Designing a minibinder against a GreA/GreB C-terminal domain protein

The target is a transcription elongation factor GreA/GreB C-terminal domain-containing protein.

Target sequence: MDKQVLLDDVIAQLEQNVVTLTSAMEKTVDAATNEETVPEHKYDTLALEASYLAHGQAVRLEQVKSDIALLRKMVLNPFSSLDNVRLTAVVEIEDEDEVVSRFFVLPCAGGLTIEEATIKVVTPHSPLGKALIGKSIDDEVVVSIGEKLTHYAIIHLY

Starting binder: NKAIIDLMEILLGVLKQSNNPDNAEAIKILERLIKKLEDGDDIDAEEIIKALKEIKEGLDYDDYNYGLFKDLANLIIFAARIKYARKKRHHHQ

The two are predicted to dock like this:
Amino acid sequence: MDKQVLLDDVIAQLEQNVVTLTSAMEKTVDAATNEETVPEHKYDTLALEASYLAHGQAVRLEQVKSDIALLRKMVLNPFSSLDNVRLTAVVEIEDEDEVVSRFFVLPCAGGLTIEEATIKVVTPHSPLGKALIGKSIDDEVVVSIGEKLTHYAIIHLY
Amino acid sequence: NKAIIDLMEILLGVLKQSNNPDNAEAIKILERLIKKLEDGDDIDAEEIIKALKEIKEGLDYDDYNYGLFKDLANLIIFAARIKYARKKRHHHQ
Repeated sequence: MDKQVLLDDVIAQLEQNVVTLTSAMEKTVDAATNEETVPEHKYDTLALEASYLAHGQAVRLEQVKSDIALLRKMVLNPFSSLDNVRLTAVVEIEDEDEVVSRFFVLPCAGGLTIEEATIKVVTPHSPLGKALIGKSIDDEVVVSIGEKLTHYAIIHLY
Repeated sequence: NKAIIDLMEILLGVLKQSNNPDNAEAIKILERLIKKLEDGDDIDAEEIIKALKEIKEGLDYDDYNYGLFKDLANLIIFAARIKYARKKRHHHQ
């Protein structure tokens, strides 16, 4: 497993999101400015909605750019079977039904999938991430989502 | 119509690329809307808006791309509202 390739894939997906969002905003502006004119006095509600959308998009765009910058600064750590789960670990866990899941512990991009959806990014502040941080191989990991408790065992750490 | 179709194609593309099975219904809805618009069918803005709201309700909120999908859907809704405002102008003559 080459963790740098995994990290590069995460970054590439975020960079694509920046391109996608920017393109969508440009097409929306084109629709508002290059189509038939709408009477100026009817634009109060549309202008307010456009302003709200533009603000929300700008915030998301800056968040994604900030995430990219953070990830580009990361140093990947090697892990052995004696280490505790922390940032940059790839963790394999097994549930009660013997289903194996793989997670890449990163400070952002939680929920992003890589390796053809076989690895998911998890952050330390998510329910699963909180339960994983500080654990080691053979530790029981218990995750509470709502009223349901799910038990996992950590079987591999990279 | 071109701007709306372009935005729908963008959302469709990112939904397919994410490989999230929760996106299957959203993909089906978008493909249907795009085909209707490309065929020149008369589809009103309220049908587009209702469909995009249904798409947003079915999104996996734990997906990293949840916010991106929601934002793209909101842009399509906005584009449809512009079209509706132009049609409403013609009816108030």

All structures and outcomes here are computed predictions, not measurements.

Step 1. Problem: Binder Ala3 touches target Ala31, Asp63 grazes target Gly111, Asn65 hydrogen-bonds to target Asn17, and Leu75 rests on target Ala24, Thr28 and Leu53. Does Ala3Gly+Asp63Glu+Asn65Ile+Leu75Phe hurt or help predicted binding? Solution: It hurts greatly, so the starting design remains the baseline. Glu63 bonds to target Thr123, but Gly3 loses its contact, Ile65 cannot make the old hydrogen bond, and Phe75 leaves target Ala24. Any of these losses could contribute.

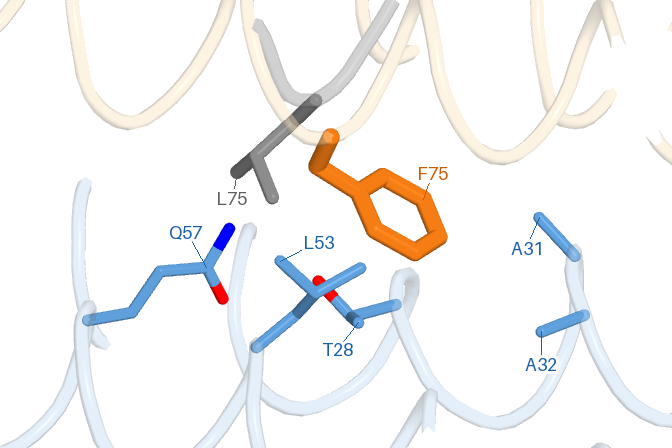
Leu75Phe near target Thr28 and Leu53, with the old binder laid onto the new pose (old side chain gray, new orange, target residues blue). Here and below, any dashes link polar atoms that lie close in one sampled model; the text counts only contacts that most of the models share.

Step 2. Problem: Binder loop residue Gln19 would replace an asparagine with no steady partner, while Leu75 on helix 4 meets target Ala24, Thr28 and Leu53. How does Asn19Gln+Leu75Met affect binding strength? Solution: Predicted strength increases, making this the baseline. Gln19 reaches target Glu116, and Met75 lies against target Ala24 and Gln57. Longer, flexible side chains may suit both sites.

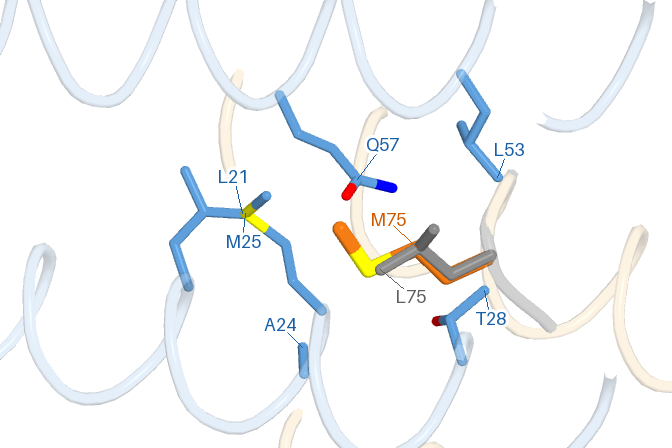
Leu75Met among target Ala24, Thr28, Leu53 and Gln57.

Step 3. Problem: Binder Gln17 on helix 1 brushes target Gln16, and Ile82 on helix 4 contacts target Ala32. What is Gln17Arg+Ile82Leu likely to do to binding? Solution: It is predicted to enhance it, and both mutations carry forward. Arg17 hydrogen-bonds to the target's Gln16 backbone, Asn17 and Thr20, while Leu82 shifts to target Ala31. Arginine's reach and hydrogen-bond donors plausibly suit this polar patch, though its effect is not isolated.

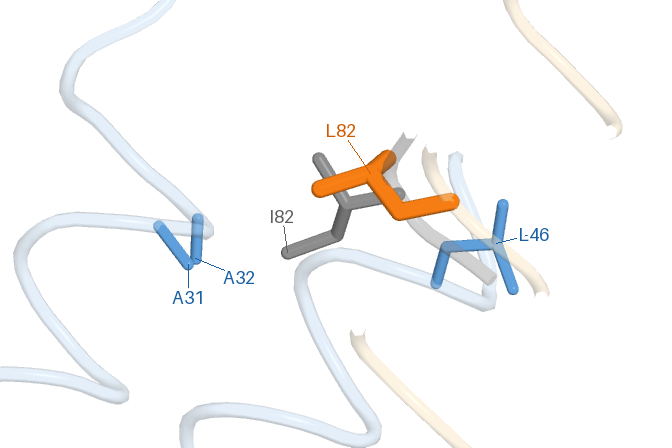
Ile82Leu beside target Ala31, Ala32 and Leu46.

Step 4. Problem: Binder Ile10 on helix 1 touches target Ser23 and Ala24; Leu68 on helix 4 meets target Asn17, Leu21 and Arg60. Is Ile10Phe+Leu68Ile a stronger or weaker binder than the baseline? Solution: Neither; it is predicted to be about on par, and the baseline stays. Ile68 keeps the same partners and Phe10 adds target Thr20, but binder Arg17 loses its bond to the target backbone, perhaps cancelling any gain.

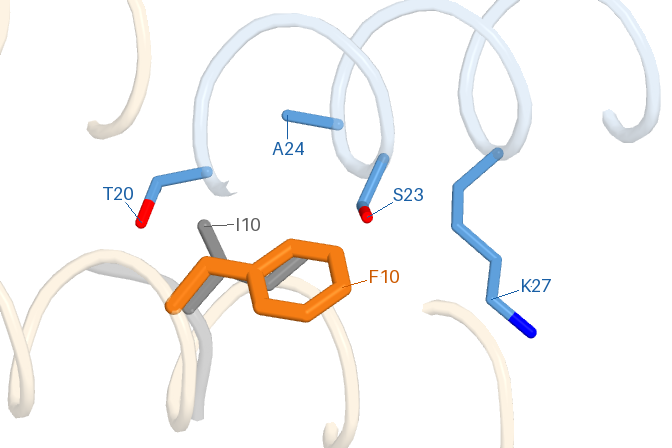
Ile10Phe near target Thr20, Ser23, Ala24 and Lys27.

Step 5. Problem: Binder Lys2 sits near the like charge of target Lys27, and Asp71 forms a salt bridge with target Arg60. Does Lys2Glu+Asp71Pro retain less affinity than the baseline? Solution: Yes, it is predicted to retain less, and is dropped. Glu2 finds no steady partner, and Pro71 touches target Gln57 without replacing the salt bridge. Proline may also strain helix 4.

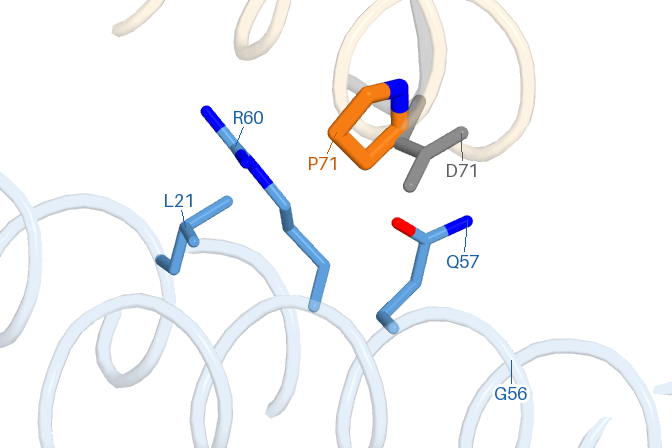
Asp71Pro beside target Gln57 and Arg60.

Step 6. Problem: Binder loop residue Tyr64 nestles against target Leu14, Ala109, Gly111 and Leu112, hydrogen-bonding to target Asp67 and, backbone to backbone, Gly111. Binder Leu82 touches target Ala31. Does Tyr64Met+Leu82Ala raise, lower or preserve binding? Solution: It lowers predicted binding sharply, and the baseline stands. Met64 touches only the target's Ala109 to Gly111 stretch, without those bonds, and Ala82 scarcely reaches the target. Losing the ring, its hydroxyl and leucine's bulk probably adds up.

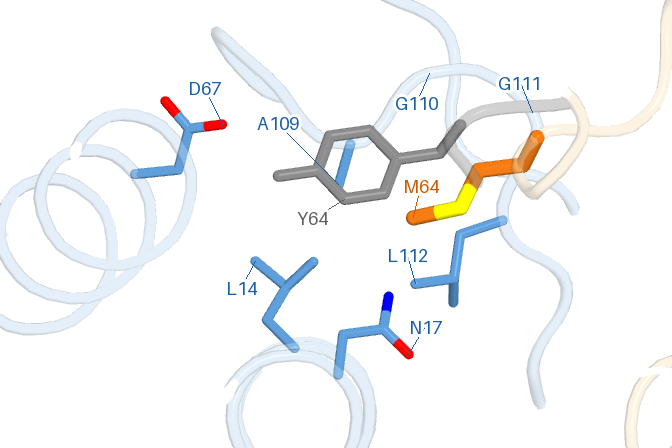
Tyr64Met among target Leu14, Asp67, Gly111 and Leu112.

Step 7. Problem: Binder Leu7 contacts target Ala24 and Lys27, Gln19 engages target Thr113, Ile114, Glu116 and Ala117, Pro21 skims that same alanine, and Tyr64 sits by target Leu14. Does Leu7Glu+Gln19Val+Pro21Glu+Tyr64Lys hurt or help? Solution: It hurts predicted binding severely and is discarded. No reliable bound arrangement emerges, so new contacts cannot explain the result. Placing charges at hydrophobic contacts is one possible cause.

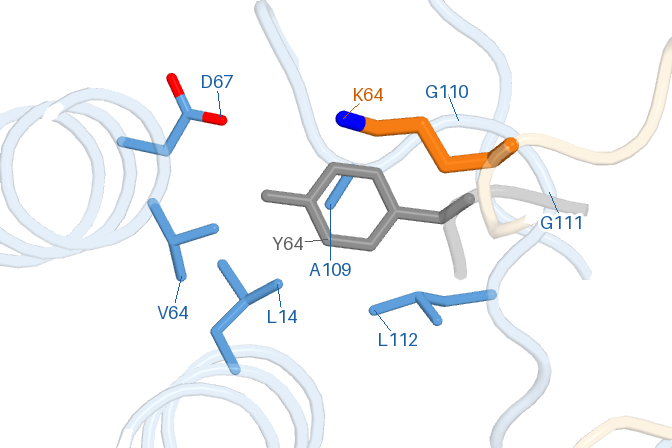
Tyr64Lys with target Leu14, Val64, Asp67 and Leu112.

Step 8. Problem: Binder Asp6 pairs with target Lys27, Arg17 and Tyr64 make their hydrogen bonds, and Phe78 covers target Leu46, Glu49, Ala50 and Leu53. What is the impact of Asp6Gln+Arg17Lys+Tyr64Arg+Phe78Gln? Solution: Computed binding strength decreases greatly, leaving the baseline unchanged. The binder sits differently: the salt bridge disappears, Lys17 only grazes target Thr20, and Gln78 keeps just target Glu49. Arg64 bonds to the target backbone at Ala109 and Gly110, apparently too little compensation for the lost aromatic packing.

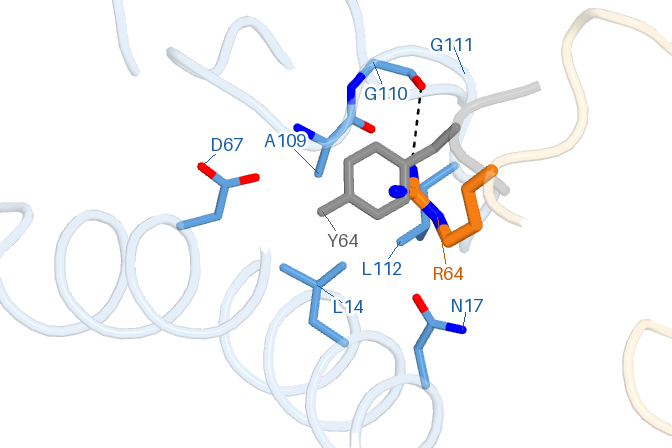
Tyr64Arg near target Asn17, Ala109 and Gly110.

Step 9. Problem: Binder Leu68 meets target Asn17, Leu21 and Arg60, and Arg89, late in helix 4, forms a salt bridge with target Glu40. Is Leu68Phe+Arg89Lys stronger or weaker than the baseline? Solution: Weaker, as modelled, so it is set aside. Phe68 adds target Thr20, but Lys89 loses the bridge and binder Arg17 its bond to the target backbone. The larger ring may crowd this patch.

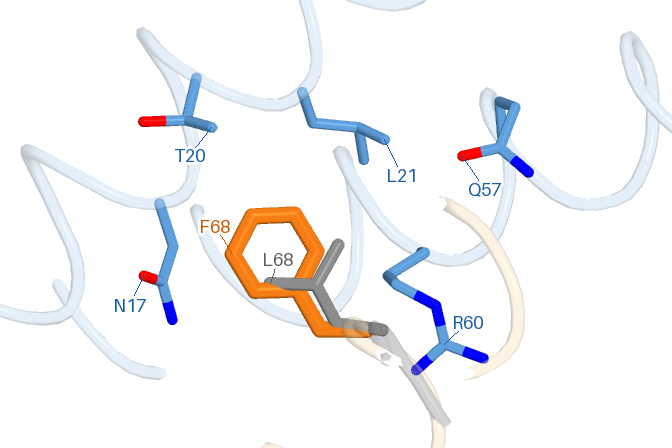
Leu68Phe among target Asn17, Thr20, Leu21 and Arg60.

Step 10. Problem: Binder Leu7 touches target Ala24 and Lys27, Asn20 brushes target Thr113, Phe78 spans target Leu46 to Leu53, and Arg86 bonds to target Ala31's backbone. Does Leu7Phe+Asn20Asp+Phe78Leu+Arg86Tyr retain less affinity? Solution: Yes, predicted affinity falls, and the baseline holds. Phe7 loses target Ala24, Leu78 loses target Leu53, and neither Asp20 nor Tyr86 makes steady contact. Several small losses probably accumulate.

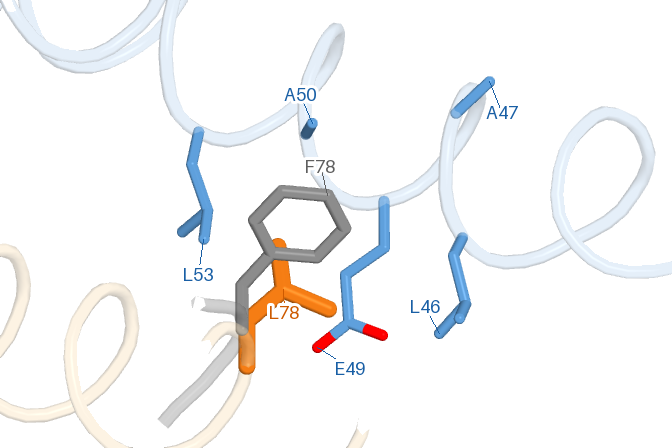
Phe78Leu beside target Leu46, Glu49, Ala50 and Leu53.

Step 11. Problem: Along binder helix 4, Asn65 bonds to target Asn17, Leu68 reaches target Asn17, Leu21 and Arg60, Arg81 grazes target Leu46, and Leu82 contacts target Ala31. Does Asn65Arg+Leu68Val+Arg81Met+Leu82Val raise, lower or preserve binding? Solution: It lowers expected binding steeply and is not kept. Met81 settles against target Leu46, but Val68 misses target Arg60, Val82 makes only glancing contact, and neither Arg65 nor binder Arg17 bonds to target Asn17. Shorter side chains and a disrupted polar network are plausible causes.

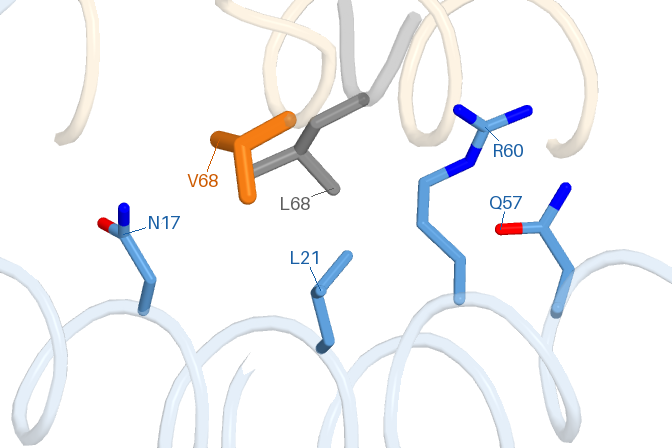
Leu68Val near target Asn17, Leu21 and Arg60.

Step 12. Problem: Binder Asp44 and Ala79 lack steady target contacts, Leu72 skims target Thr20 and Ala24, and Arg89 pairs with target Glu40. What is Asp44Ser+Leu72Ile+Ala79Val+Arg89Tyr likely to do? Solution: It is predicted to enhance binding and becomes the baseline. Val79 meets target Ala31 and Tyr89 meets target Val38, while contacts at binder positions 44 and 72 are unchanged. Binder Met75 also gains target Met25, and Leu82 gains target Ala32. Added hydrophobic packing seems to outweigh the lost salt bridge, though no single mutation can be credited.

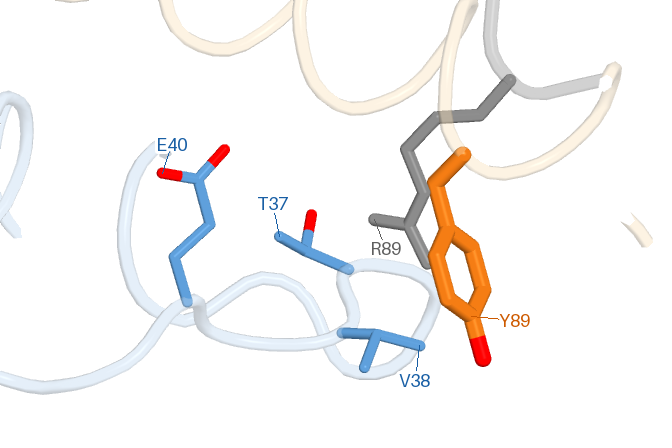
Arg89Tyr beside target Thr37, Val38 and Glu40.

Step 13. Problem: On binder helix 4, Gly67 lightly touches target Arg60, and Ala85 brushes target Glu40 and Leu46. Does Gly67Gln+Ala85Leu hurt or help? Solution: It hurts predicted binding and is dropped. Gln67 now rests on target Arg60 and Leu85 on target Leu46, so the contacts do not explain the decline.

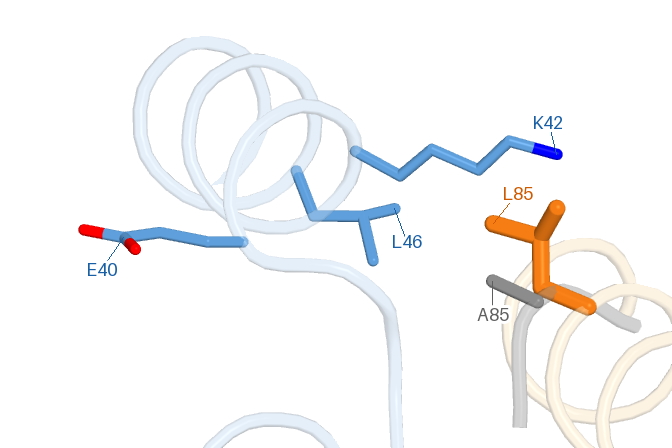
Ala85Leu near target Glu40, Lys42 and Leu46.

Step 14. Problem: Binder Asp6 forms a salt bridge with target Lys27, and Phe78 now contacts target Thr28, Ala32, Leu46, Glu49, Ala50 and Leu53. How does Asp6Asn+Phe78Asn affect binding strength? Solution: Modelled strength decreases, and the baseline stays. Asn6 still touches target Lys27 but lacks the charge, and Asn78 keeps only target Leu53. A small polar residue probably cannot cover this largely hydrophobic surface.

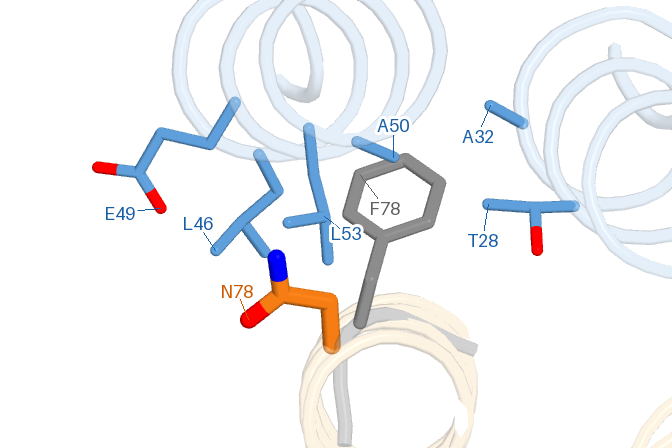
Phe78Asn among target Thr28, Ala32, Leu46 and Leu53.

Step 15. Problem: Binder Tyr64 lies against target Leu14 and Leu112, and Leu68 against target Asn17, Leu21 and Arg60. Is Tyr64Asp+Leu68Glu stronger or weaker than the baseline? Solution: It is predicted to be far weaker and is discarded. Asp64 merely grazes target Gly110 and His125, and Glu68 touches target Leu21 and Arg60 without forming a salt bridge. Binder Arg17 and Gln19 also lose hydrogen bonds. Acidic groups seem poorly suited to these leucine-lined sites.

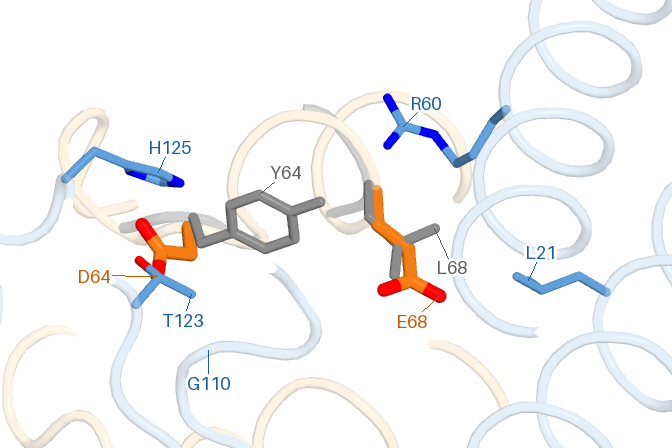
Tyr64Asp+Leu68Glu near target Leu21, Arg60, Gly110 and His125, with the old binder laid onto the new pose.

The best design comes from step 12 and is predicted to bind far better than the start, with a confidently modelled interface. It carries Gln17Arg+Asn19Gln+Asp44Ser+Leu72Ile+Leu75Met+Ala79Val+Ile82Leu+Arg89Tyr.

Final binder: NKAIIDLMEILLGVLKRSQNPDNAEAIKILERLIKKLEDGDDISAEEIIKALKEIKEGLDYDDYNYGLFKDIANMIIFVARLKYARKKYHHHQ

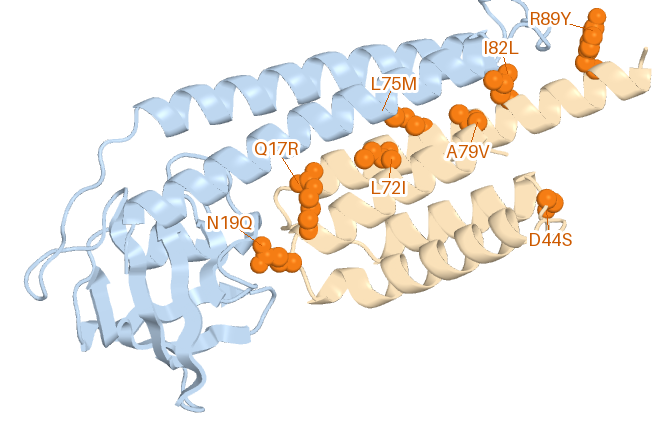
The final complex, with the target pale blue, the binder pale orange and side chains that differ from the start as orange spheres.

What does this target want? Because the mutations come in groups, each preference is an inference. The predictions favor aromatic anchors on the binder: Tyr64 by target Leu14, Leu112 and Asp67, and Phe78 across target Leu46 to Leu53. They also favor hydrophobic packing along binder helix 4, with leucine or isoleucine at 68, plus Met75, Val79, Leu82 and Tyr89.

Around that core, they favor acidic binder Asp6 and Asp71 opposite target Lys27 and Arg60. Binder Arg17 and Asn65 supply hydrogen bonds to target Asn17, and binder Gln19 to the target backbone at Glu116 and Ala117. The predictions disfavor variants that replace binder Tyr64, shrink Phe78, put proline at 71 or place a charge at 7 or 68, and extra bulk at 67 and 85 together goes unrewarded.